Biochemist: How does a binder grip a site made largely of loops, where exposed backbone, cysteines and aromatic rings lie among charged side chains? That is the problem posed by this YkgJ family cysteine cluster protein from Planctomycetota.

The target sequence: MGQTPWYRDGLRFECTGCGDCCSGAPGYVWVDEAEIVALANEMQMTPEDFEQKFVRREGDGKSLTEYPDGDCIFLDPQSRKCTVYNARPTQCRTWPFWDSNLKRKKDWNETCRVCPGSGTGQLYSFEEIEIRRKSRSV

The starting design, an 80-residue minibinder: SPEDDVVDLLLEFFYANGVNHPNMSQLALIREFAKAAVKLGKSAKEAKEIVKETQKEMKEAGEVSPRALREKLKELRAQQ

This is the structural model for those sequences.
């Protein structure tokens, strides 16, 4: 018999477009081959050219590159919005519904302090949260 | 899991030292360190010892931050 998670009634989230989740060094935005293809299509490039220009190897994986200040290469410096929003990798699509953010209510409260859209907006059901939480271990 | 334990240890350590909750990209870094520590340690107990030594080194250097952790990750991977 498992315990019912504290977020069983759902949580609210909306992306406010503030750019905070993609800013600041150091960090990683992990991409797999399918995500590279999707991003390349969004940028109207071949996957090979996209990878050469915007992807770096890190450990056993591949990460998007960043500006010298650490901001994601696709975070527009003026608008602070993602220029490839429709093709965002799974990591970006599932934030903030990650294990480390959802373990305890206090962890979620801290996430809300960093990501202002957390706690507001659309209600994500328990099932919707679990799908995202299980999509990638980040 | 051992990775989750390491992530928790690092988050509590950062909180105790006045470091804000990591954003999306920084949390991916913390998870990556956890994976490397578990791989090197080969047991949950040894992975936690690696983390505790890393924490001690950051405090002694006077820099407790995701940036300092990234440098420690590079060192940890070099021991592979």
């Amino acid at each position: 018999m498992g315990q019912t998670p504290w977020y069983r009634d759902g949580l609210r989230f909306e992306c406010t477009g503030c750019g905070d989740c993609c800013s600041g060094a150091p960090g990683y935005v992990w991409v797999d081959e399918a995500e590279i293809v999707a991003l390349a299509n969004e940028m109207q490039m071949t996957p090979e050219d996209f990878e050469q220009k915007f992807v770096r190897r890190e450990g056993d994986g591949k990460s998007l590159t960043e500006y010298p200040d650490g901001d994601c290469i696709f975070l527009d410096p003026q608008s602070r919005k993602c220029t490839v929003y429709n093709a965002r990798p799974t990591q970006c699509r599932t934030w903030p519904f990650w294990d480390s953010n959802l373990k305890r209510k206090k962890d979620w409260n801290e996430t809300c302090r960093v990501c202002p859209g957390s706690g507001t907006g659309q209600l994500y059901s328990f099932e919707e949260i679990e799908i995202r939480r299980k999509s990638r271990s980040v | 899991s051992p990775e989750d334990d390491v992530v928790d240890l690092l988050l509590e350590f950062f909180y105790a030292n006045g470091v804000n909750h990591p954003n999306m990209s920084q949390l991916a870094l913390i998870r990556e360190f956890a994976k490397a520590a578990v791989k090197l340690g080969k047991s949950a107990k040894e992975a936690k010892e690696i983390v505790k030594e890393t924490q001690k080194e950051m405090k002694e250097a006077g820099e407790v931050s995701p940036r300092a952790l990234r440098e420690k990750l590079k060192e940890l991977r070099a021991q592979q």

Structural biologist: It has to satisfy polar groups while covering greasy ones. The complexes here are models, and every binding outcome is predicted from them rather than measured. Each round is compared with the incumbent, the best design so far.

Biochemist: What happens with S25R and A28V, in the binder's second helix?

Structural biologist: The pair comes out ahead in the prediction and becomes the incumbent. Arg25 keeps serine's backbone hydrogen bond with target Tyr28, adds bonds to the backbone of target Cys22 and Gly70, and lies against Val29 and Cys72. Val28 extends alanine's contact with target Tyr28 to Trp30 and Trp98. Both plausibly fill space better, but they arrive together and the binder shifts, so neither gets sole credit.

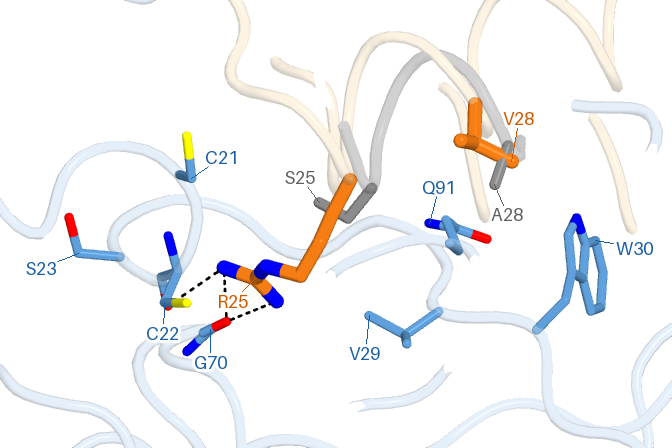
S25R and A28V near target Cys22, Val29, Trp30 and Gly70, with old side chains gray, new ones orange and target residues blue. Each close-up shows one of several predicted models, with close polar atoms joined by dashes; some don't hold up in repeat predictions, and the text doesn't count them.

Biochemist: And L27Y, V28N and R70D?

Structural biologist: The predicted effect is negative. Tyr27 trades target Trp95 for Trp98, Ser100 and Val138. Asn28 bonds to target Tyr28's backbone but leaves Trp98, and Asp70 loses the salt bridge to target Glu66. A polar amide may suit that aromatic patch poorly, though no swap is isolated.

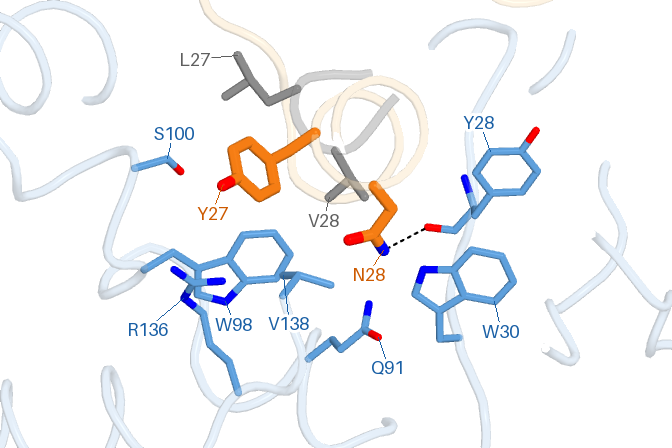
V28N and L27Y among target Tyr28, Trp30, Trp98 and Ser100.

Biochemist: What about R31A alone?

Structural biologist: It comes out behind in the prediction. Arg31, on helix 2, hydrogen-bonds to target Ser100 and Asn101, whereas alanine makes no lasting contact. The position seems to need reach and a polar tip.

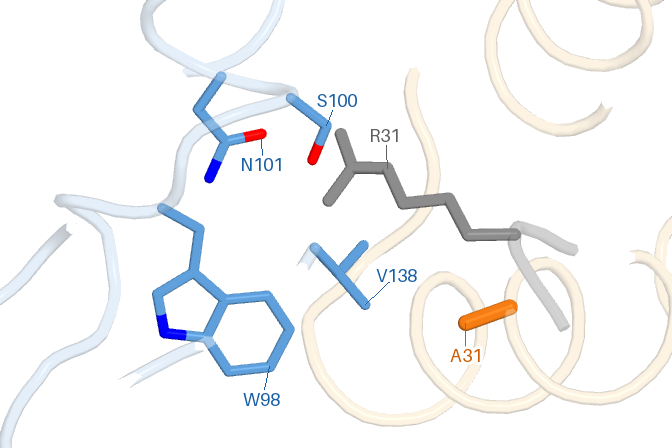
R31A beside target Ser100 and Asn101.

Biochemist: How do Y15R, K59E and R70M fare?

Structural biologist: The prediction is about level, so the incumbent stays. On helix 1, Arg15 replaces tyrosine's hydrogen bond to target Glu110 with a salt bridge, but nears the target's positive Arg113. Met70 gives up both attraction to target Glu66 and repulsion from Arg56, while still touching Pro26 and Tyr28. These trades may cancel. Binder position 59 stays off the interface.

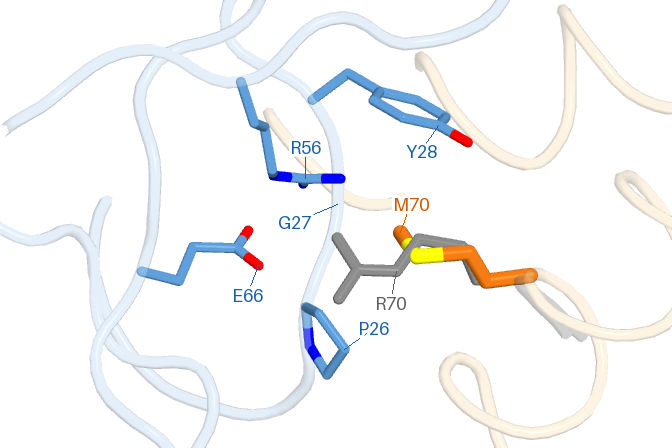
R70M with target Pro26, Tyr28, Arg56 and Glu66.

Biochemist: What does N23R do, in the loop before helix 2?

Structural biologist: It makes little predicted difference and is not kept. Asn23 touches target Cys21 and bonds to Ser23's backbone. Arginine instead pairs with target Asp20 and bonds to Val114's backbone, apparently an even exchange.

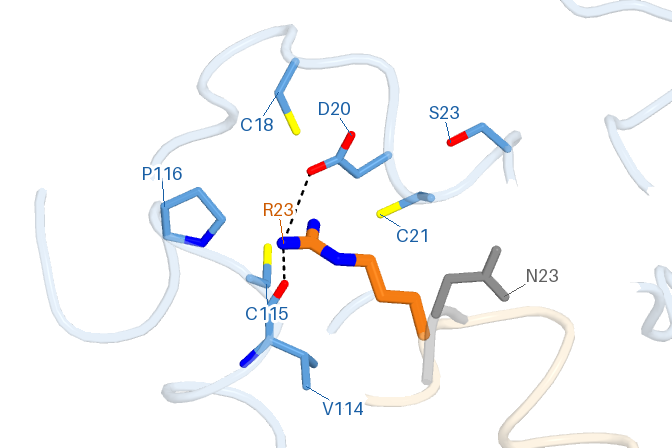
N23R near target Asp20, Cys21, Ser23 and Val114.

Biochemist: And next door, M24I?

Structural biologist: That swap falls behind in the prediction. Met24 nestles among target Cys21, Cys92, Trp95 and Trp98, and isoleucine loses Cys92. A flexible, unbranched chain probably reaches farther into this hydrophobic pocket than a shorter, branched one.

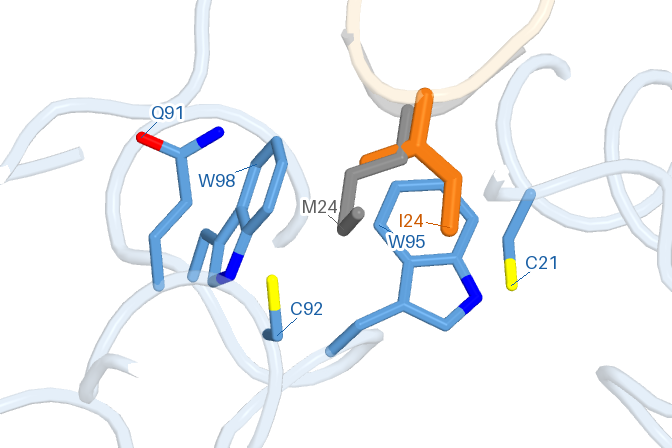
M24I among target Cys21, Cys92, Trp95 and Trp98.

Biochemist: Suppose Q26D, R31K and R70P come together?

Structural biologist: The predicted effect is strongly negative. Asp26 loses glutamine's bond to the backbone of target Ala25, Lys31 holds target Ser100 but not Asn101, and Pro70 leaves the interface. Binder Arg25 also loses its backbone pairing with target Tyr28. Proline may distort helix 4, but the blame cannot be divided.

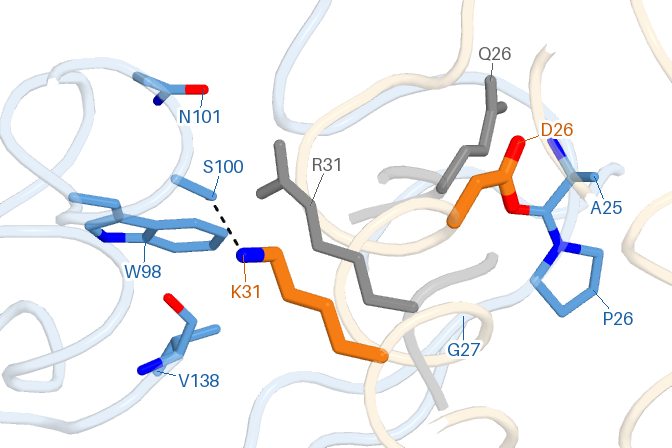
R31K and Q26D with target Ala25, Ser100 and Asn101.

Biochemist: What about K74R, on helix 4?

Structural biologist: Its predicted effect is positive, and it joins the incumbent. Lysine only grazes target Glu58, while arginine forms a salt bridge with it, despite target Arg56 nearby. Binder Arg25 also gains bonds to the backbone of target Cys21 and Ser23. Since the charge is unchanged, arginine's reach and broad tip probably matter.

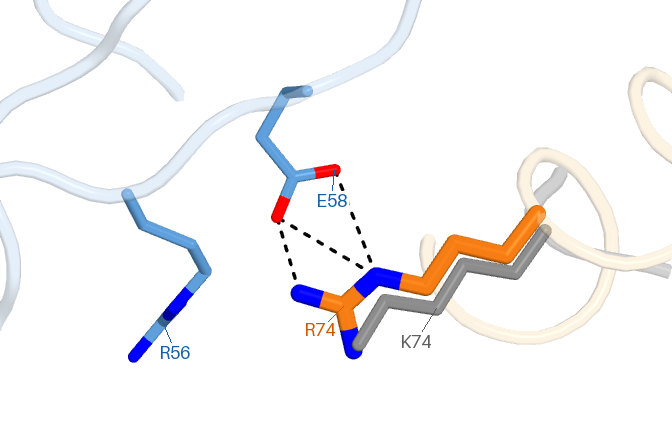
K74R beside target Arg56 and Glu58.

Biochemist: Then D4K with Q26R?

Structural biologist: They come out far behind in the prediction. Asp4 rests against target Lys103 and Arg104, pairing with the lysine, whereas Lys4 turns to target Asp107. Arg26 loses the backbone bond to target Ala25 and merely brushes Pro26 and Gly27. Either loss could outweigh the new salt bridge.

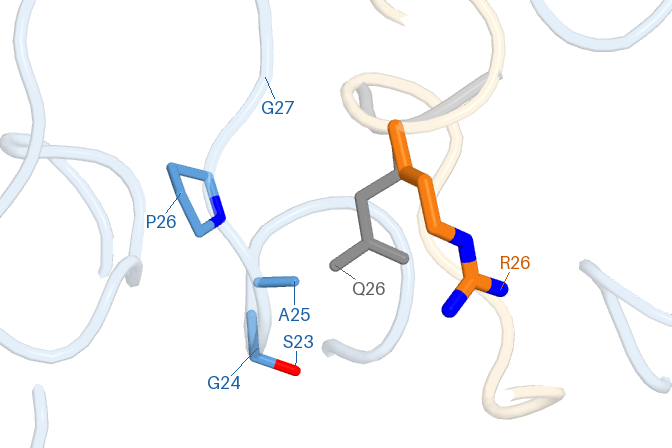
Q26R along target Ala25, Pro26 and Gly27.

Biochemist: How about D8E, R25F and R31S?

Structural biologist: This round has a large negative predicted effect. Phe25 retains much of arginine's packing, but its ring cannot hydrogen-bond to the target's backbone. Ser31 lets go of target Ser100 and Asn101, and Glu8 keeps target Arg104 but loses Lys106. Lost polar contacts are the likely cost, and R31A already suggests that shortening position 31 contributes.

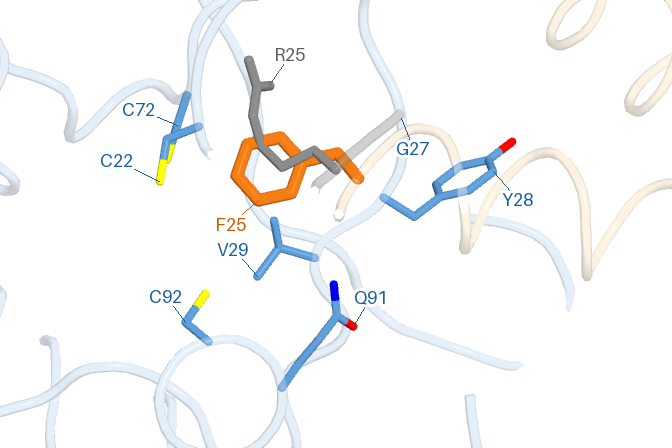
R25F among target Cys22, Gly27, Val29 and Cys72.

Biochemist: And S1D with Y15R?

Structural biologist: The prediction hardly moves, and neither is kept. Asp1 forms a salt bridge with target Lys103, which serine scarcely reaches. Arg15 again sits between attraction to target Glu110 and repulsion from Arg113, while binder Arg25 loses some backbone bonds. Extra salt bridges need not mean a net gain.

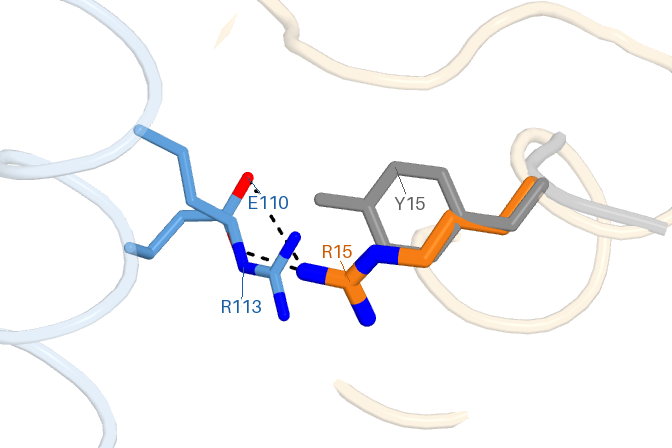
Y15R beside target Glu110 and Arg113.

Biochemist: What comes of R31K and E32R?

Structural biologist: The pair lands behind in the prediction. Lys31 keeps arginine's partners, target Ser100 and Asn101. Arg32 stays on target Trp30 and gains a salt bridge to Asp60, but leaves Tyr28. Losing that ring may matter, though the contacts do not clearly explain the result.

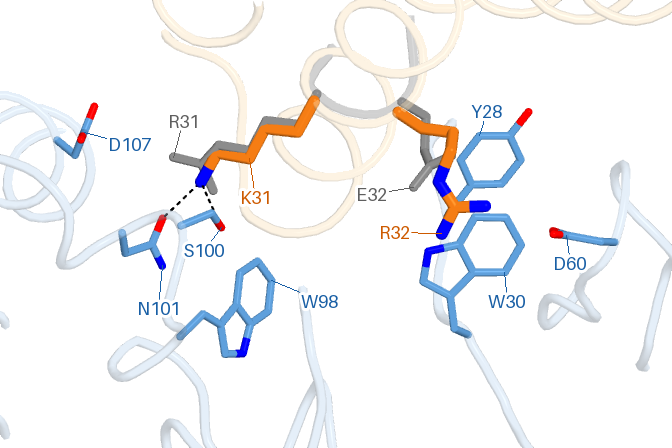
R31K and E32R with target Tyr28, Trp30, Asp60, Ser100 and Asn101.

Biochemist: What about R74Y?

Structural biologist: The predicted effect is negative. Tyrosine touches target Glu58 and hydrogen-bonds to it, but the salt bridge is gone, as is binder Arg77's contact with target Gly59. A neutral hydroxyl seems a poorer partner for this carboxylate than arginine is.

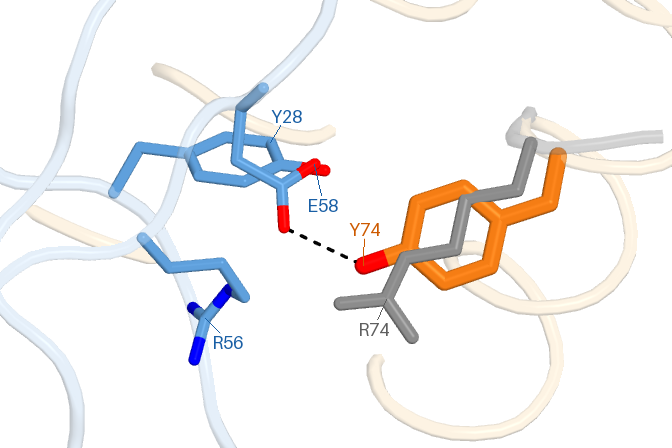
R74Y near target Tyr28, Arg56 and Glu58.

Biochemist: And Y15Q with L29I?

Structural biologist: That design ends up far behind in the prediction. Gln15 loses tyrosine's hold on target Glu110 and Arg113. Ile29 keeps target Tyr28 and adds Gly27, but branching close to the backbone may fit helix 2 less well. Either swap could be responsible.

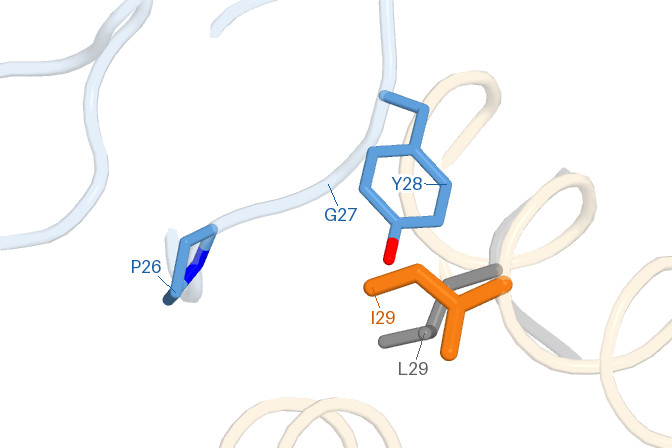
L29I against target Pro26, Gly27 and Tyr28.

Biochemist: How do R25Q, L29P and P66I compare?

Structural biologist: Their predicted effect is sharply negative. Gln25 still bonds to the backbone of target Cys22 and Tyr28, but loses Cys21, Ser23 and Gly70. Pro29 touches target Gly27 and Tyr28, yet lacks the amide hydrogen a helix normally uses and may bend it. Ile66 gives up target Ala25 for a faint touch on Pro26.

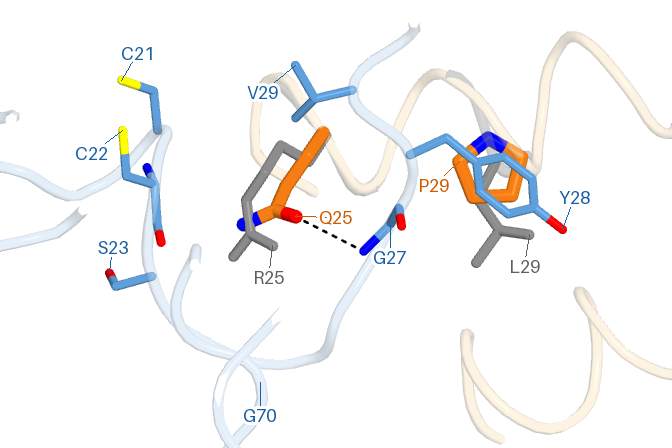
R25Q and L29P with target Cys22, Gly27, Tyr28 and Gly70.

Biochemist: What of S1N, V28F and R74K?

Structural biologist: Together they fall far behind in the prediction. Phe28 keeps valine's aromatic neighbours and also reaches target Gln91 and Arg136 through Val138. Asn1 and Lys74 have no stable partners, and binder Asp4 loses target Lys103 and Arg104. The ring may be too bulky despite its added contacts, although undoing K74R probably costs something too.

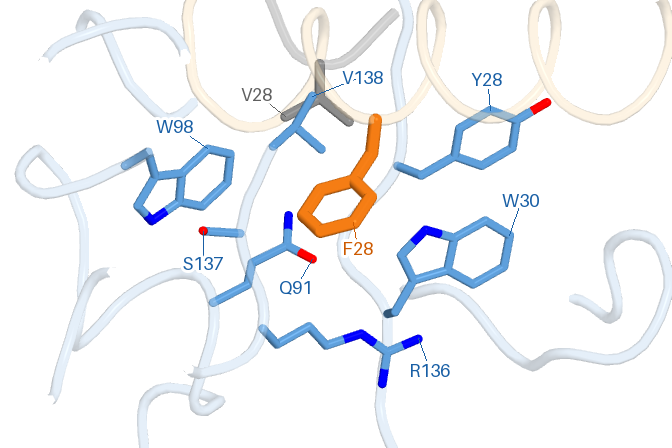
V28F among target Tyr28, Trp30, Gln91, Trp98 and Val138.

Biochemist: And H21Y, N23K and R70L?

Structural biologist: They roughly tie with the incumbent in the prediction, so it stands. Tyr21 loses most of histidine's contact with target Arg113 and Val114. Lys23 exchanges backbone bonds for a salt bridge to target Asp20, and Leu70 keeps only target Tyr28. These positions appear tolerant, unless gains mask losses.

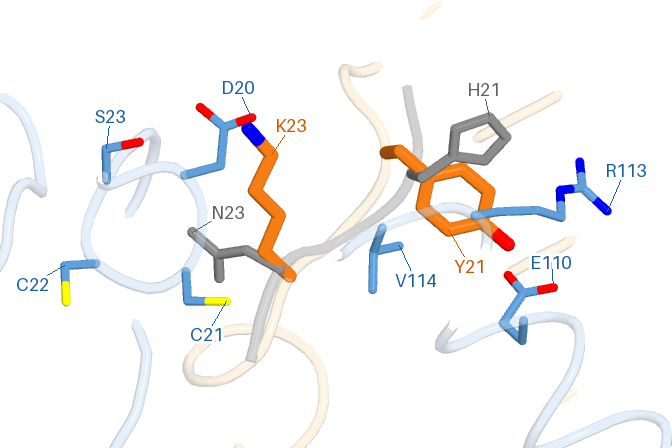
N23K and H21Y near target Asp20, Ser23, Arg113 and Val114.

Biochemist: What does L29F do by itself?

Structural biologist: The predicted effect is large and negative. Phenylalanine keeps target Tyr28 and adds Pro26, but binder Arg67 loses that proline, and binder Arg25 loses its bonds to target Cys21 and Ser23. The ring may crowd the target's loop. Those same bonds vanish in a level round, however, so they cannot be the whole explanation.

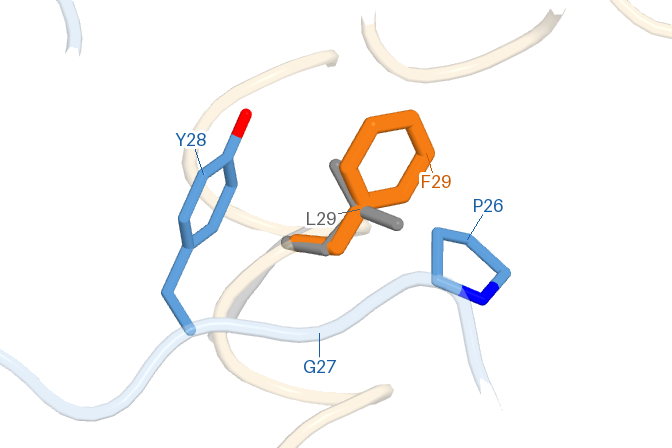
L29F against target Pro26, Gly27 and Tyr28.

Biochemist: How about V6A, P22I and K59E?

Structural biologist: They come out ahead in the prediction and are carried forward. Binder positions 6 and 59 have no persistent target contact before or after, and Ile22, like the proline it replaces, only skims target Val114. Binder Tyr15 gains a hydrogen bond to target Arg113, while binder Arg25 sheds some contact with target Cys21 and Cys22. The contacts leave this gain unexplained.

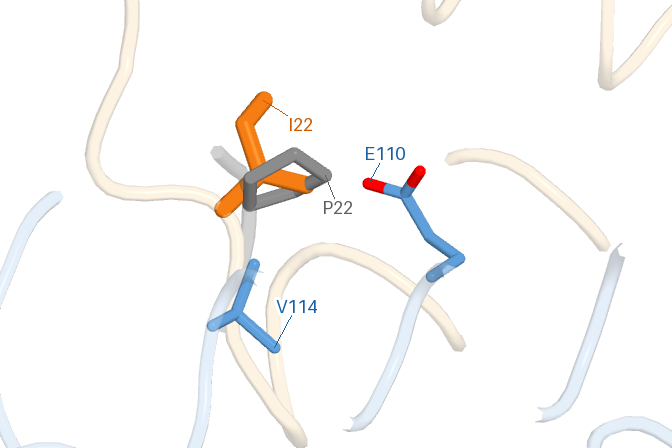
P22I beside target Glu110 and Val114.

Biochemist: Which design ranks highest overall?

Structural biologist: That one, carrying V6A, P22I, S25R, A28V, K59E and K74R. It comes out far ahead of the start in the prediction, and its interface is modelled with confidence.

Its sequence: SPEDDAVDLLLEFFYANGVNHINMRQLVLIREFAKAAVKLGKSAKEAKEIVKETQKEMEEAGEVSPRALREKLRELRAQQ

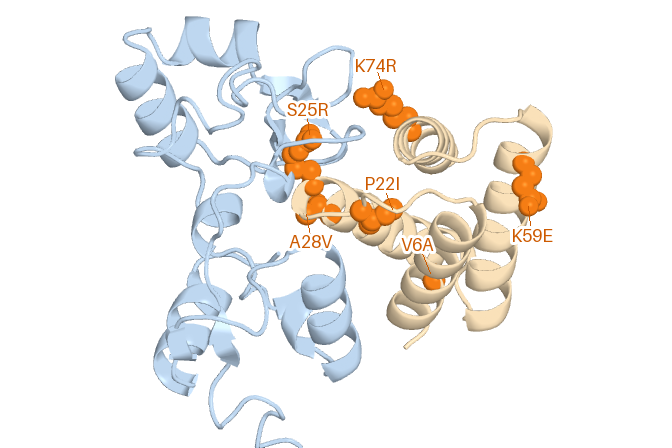
The whole final complex, with the target pale blue, the binder pale orange and side chains that differ from the start as orange spheres.

Biochemist: So what does this target want from a binder?

Structural biologist: The predictions favor a closely fitted helix 2. Binder Met24 supplies a flexible hydrophobic chain for the cysteine and tryptophan pocket, and Arg25 supplies hydrogen bond donors for exposed target backbone. Modest hydrophobic side chains, Val28 and Leu29, cover the surface around target Tyr28. Long polar ones flank them, with Gln26 reaching target Ala25 and Arg31 reaching target Ser100 and Asn101.

Around that core, they favor binder Arg74 opposite target Glu58. The best design also keeps Asp4 and Asp8 facing target Lys103, Arg104 and Lys106, and Tyr15 on target Glu110, although no single swap tests these. Binder positions 21, 23 and 70 look more forgiving.

The predictions argue against isoleucine at binder position 24, phenylalanine at 29, a short side chain at 31, and lysine or tyrosine at 74. Less certainly, because those swaps come in groups, they disfavor proline within the contacting helices, a polar or bulky residue at 28, and replacing Arg25 or Gln26 with side chains that abandon bonds to the target's backbone.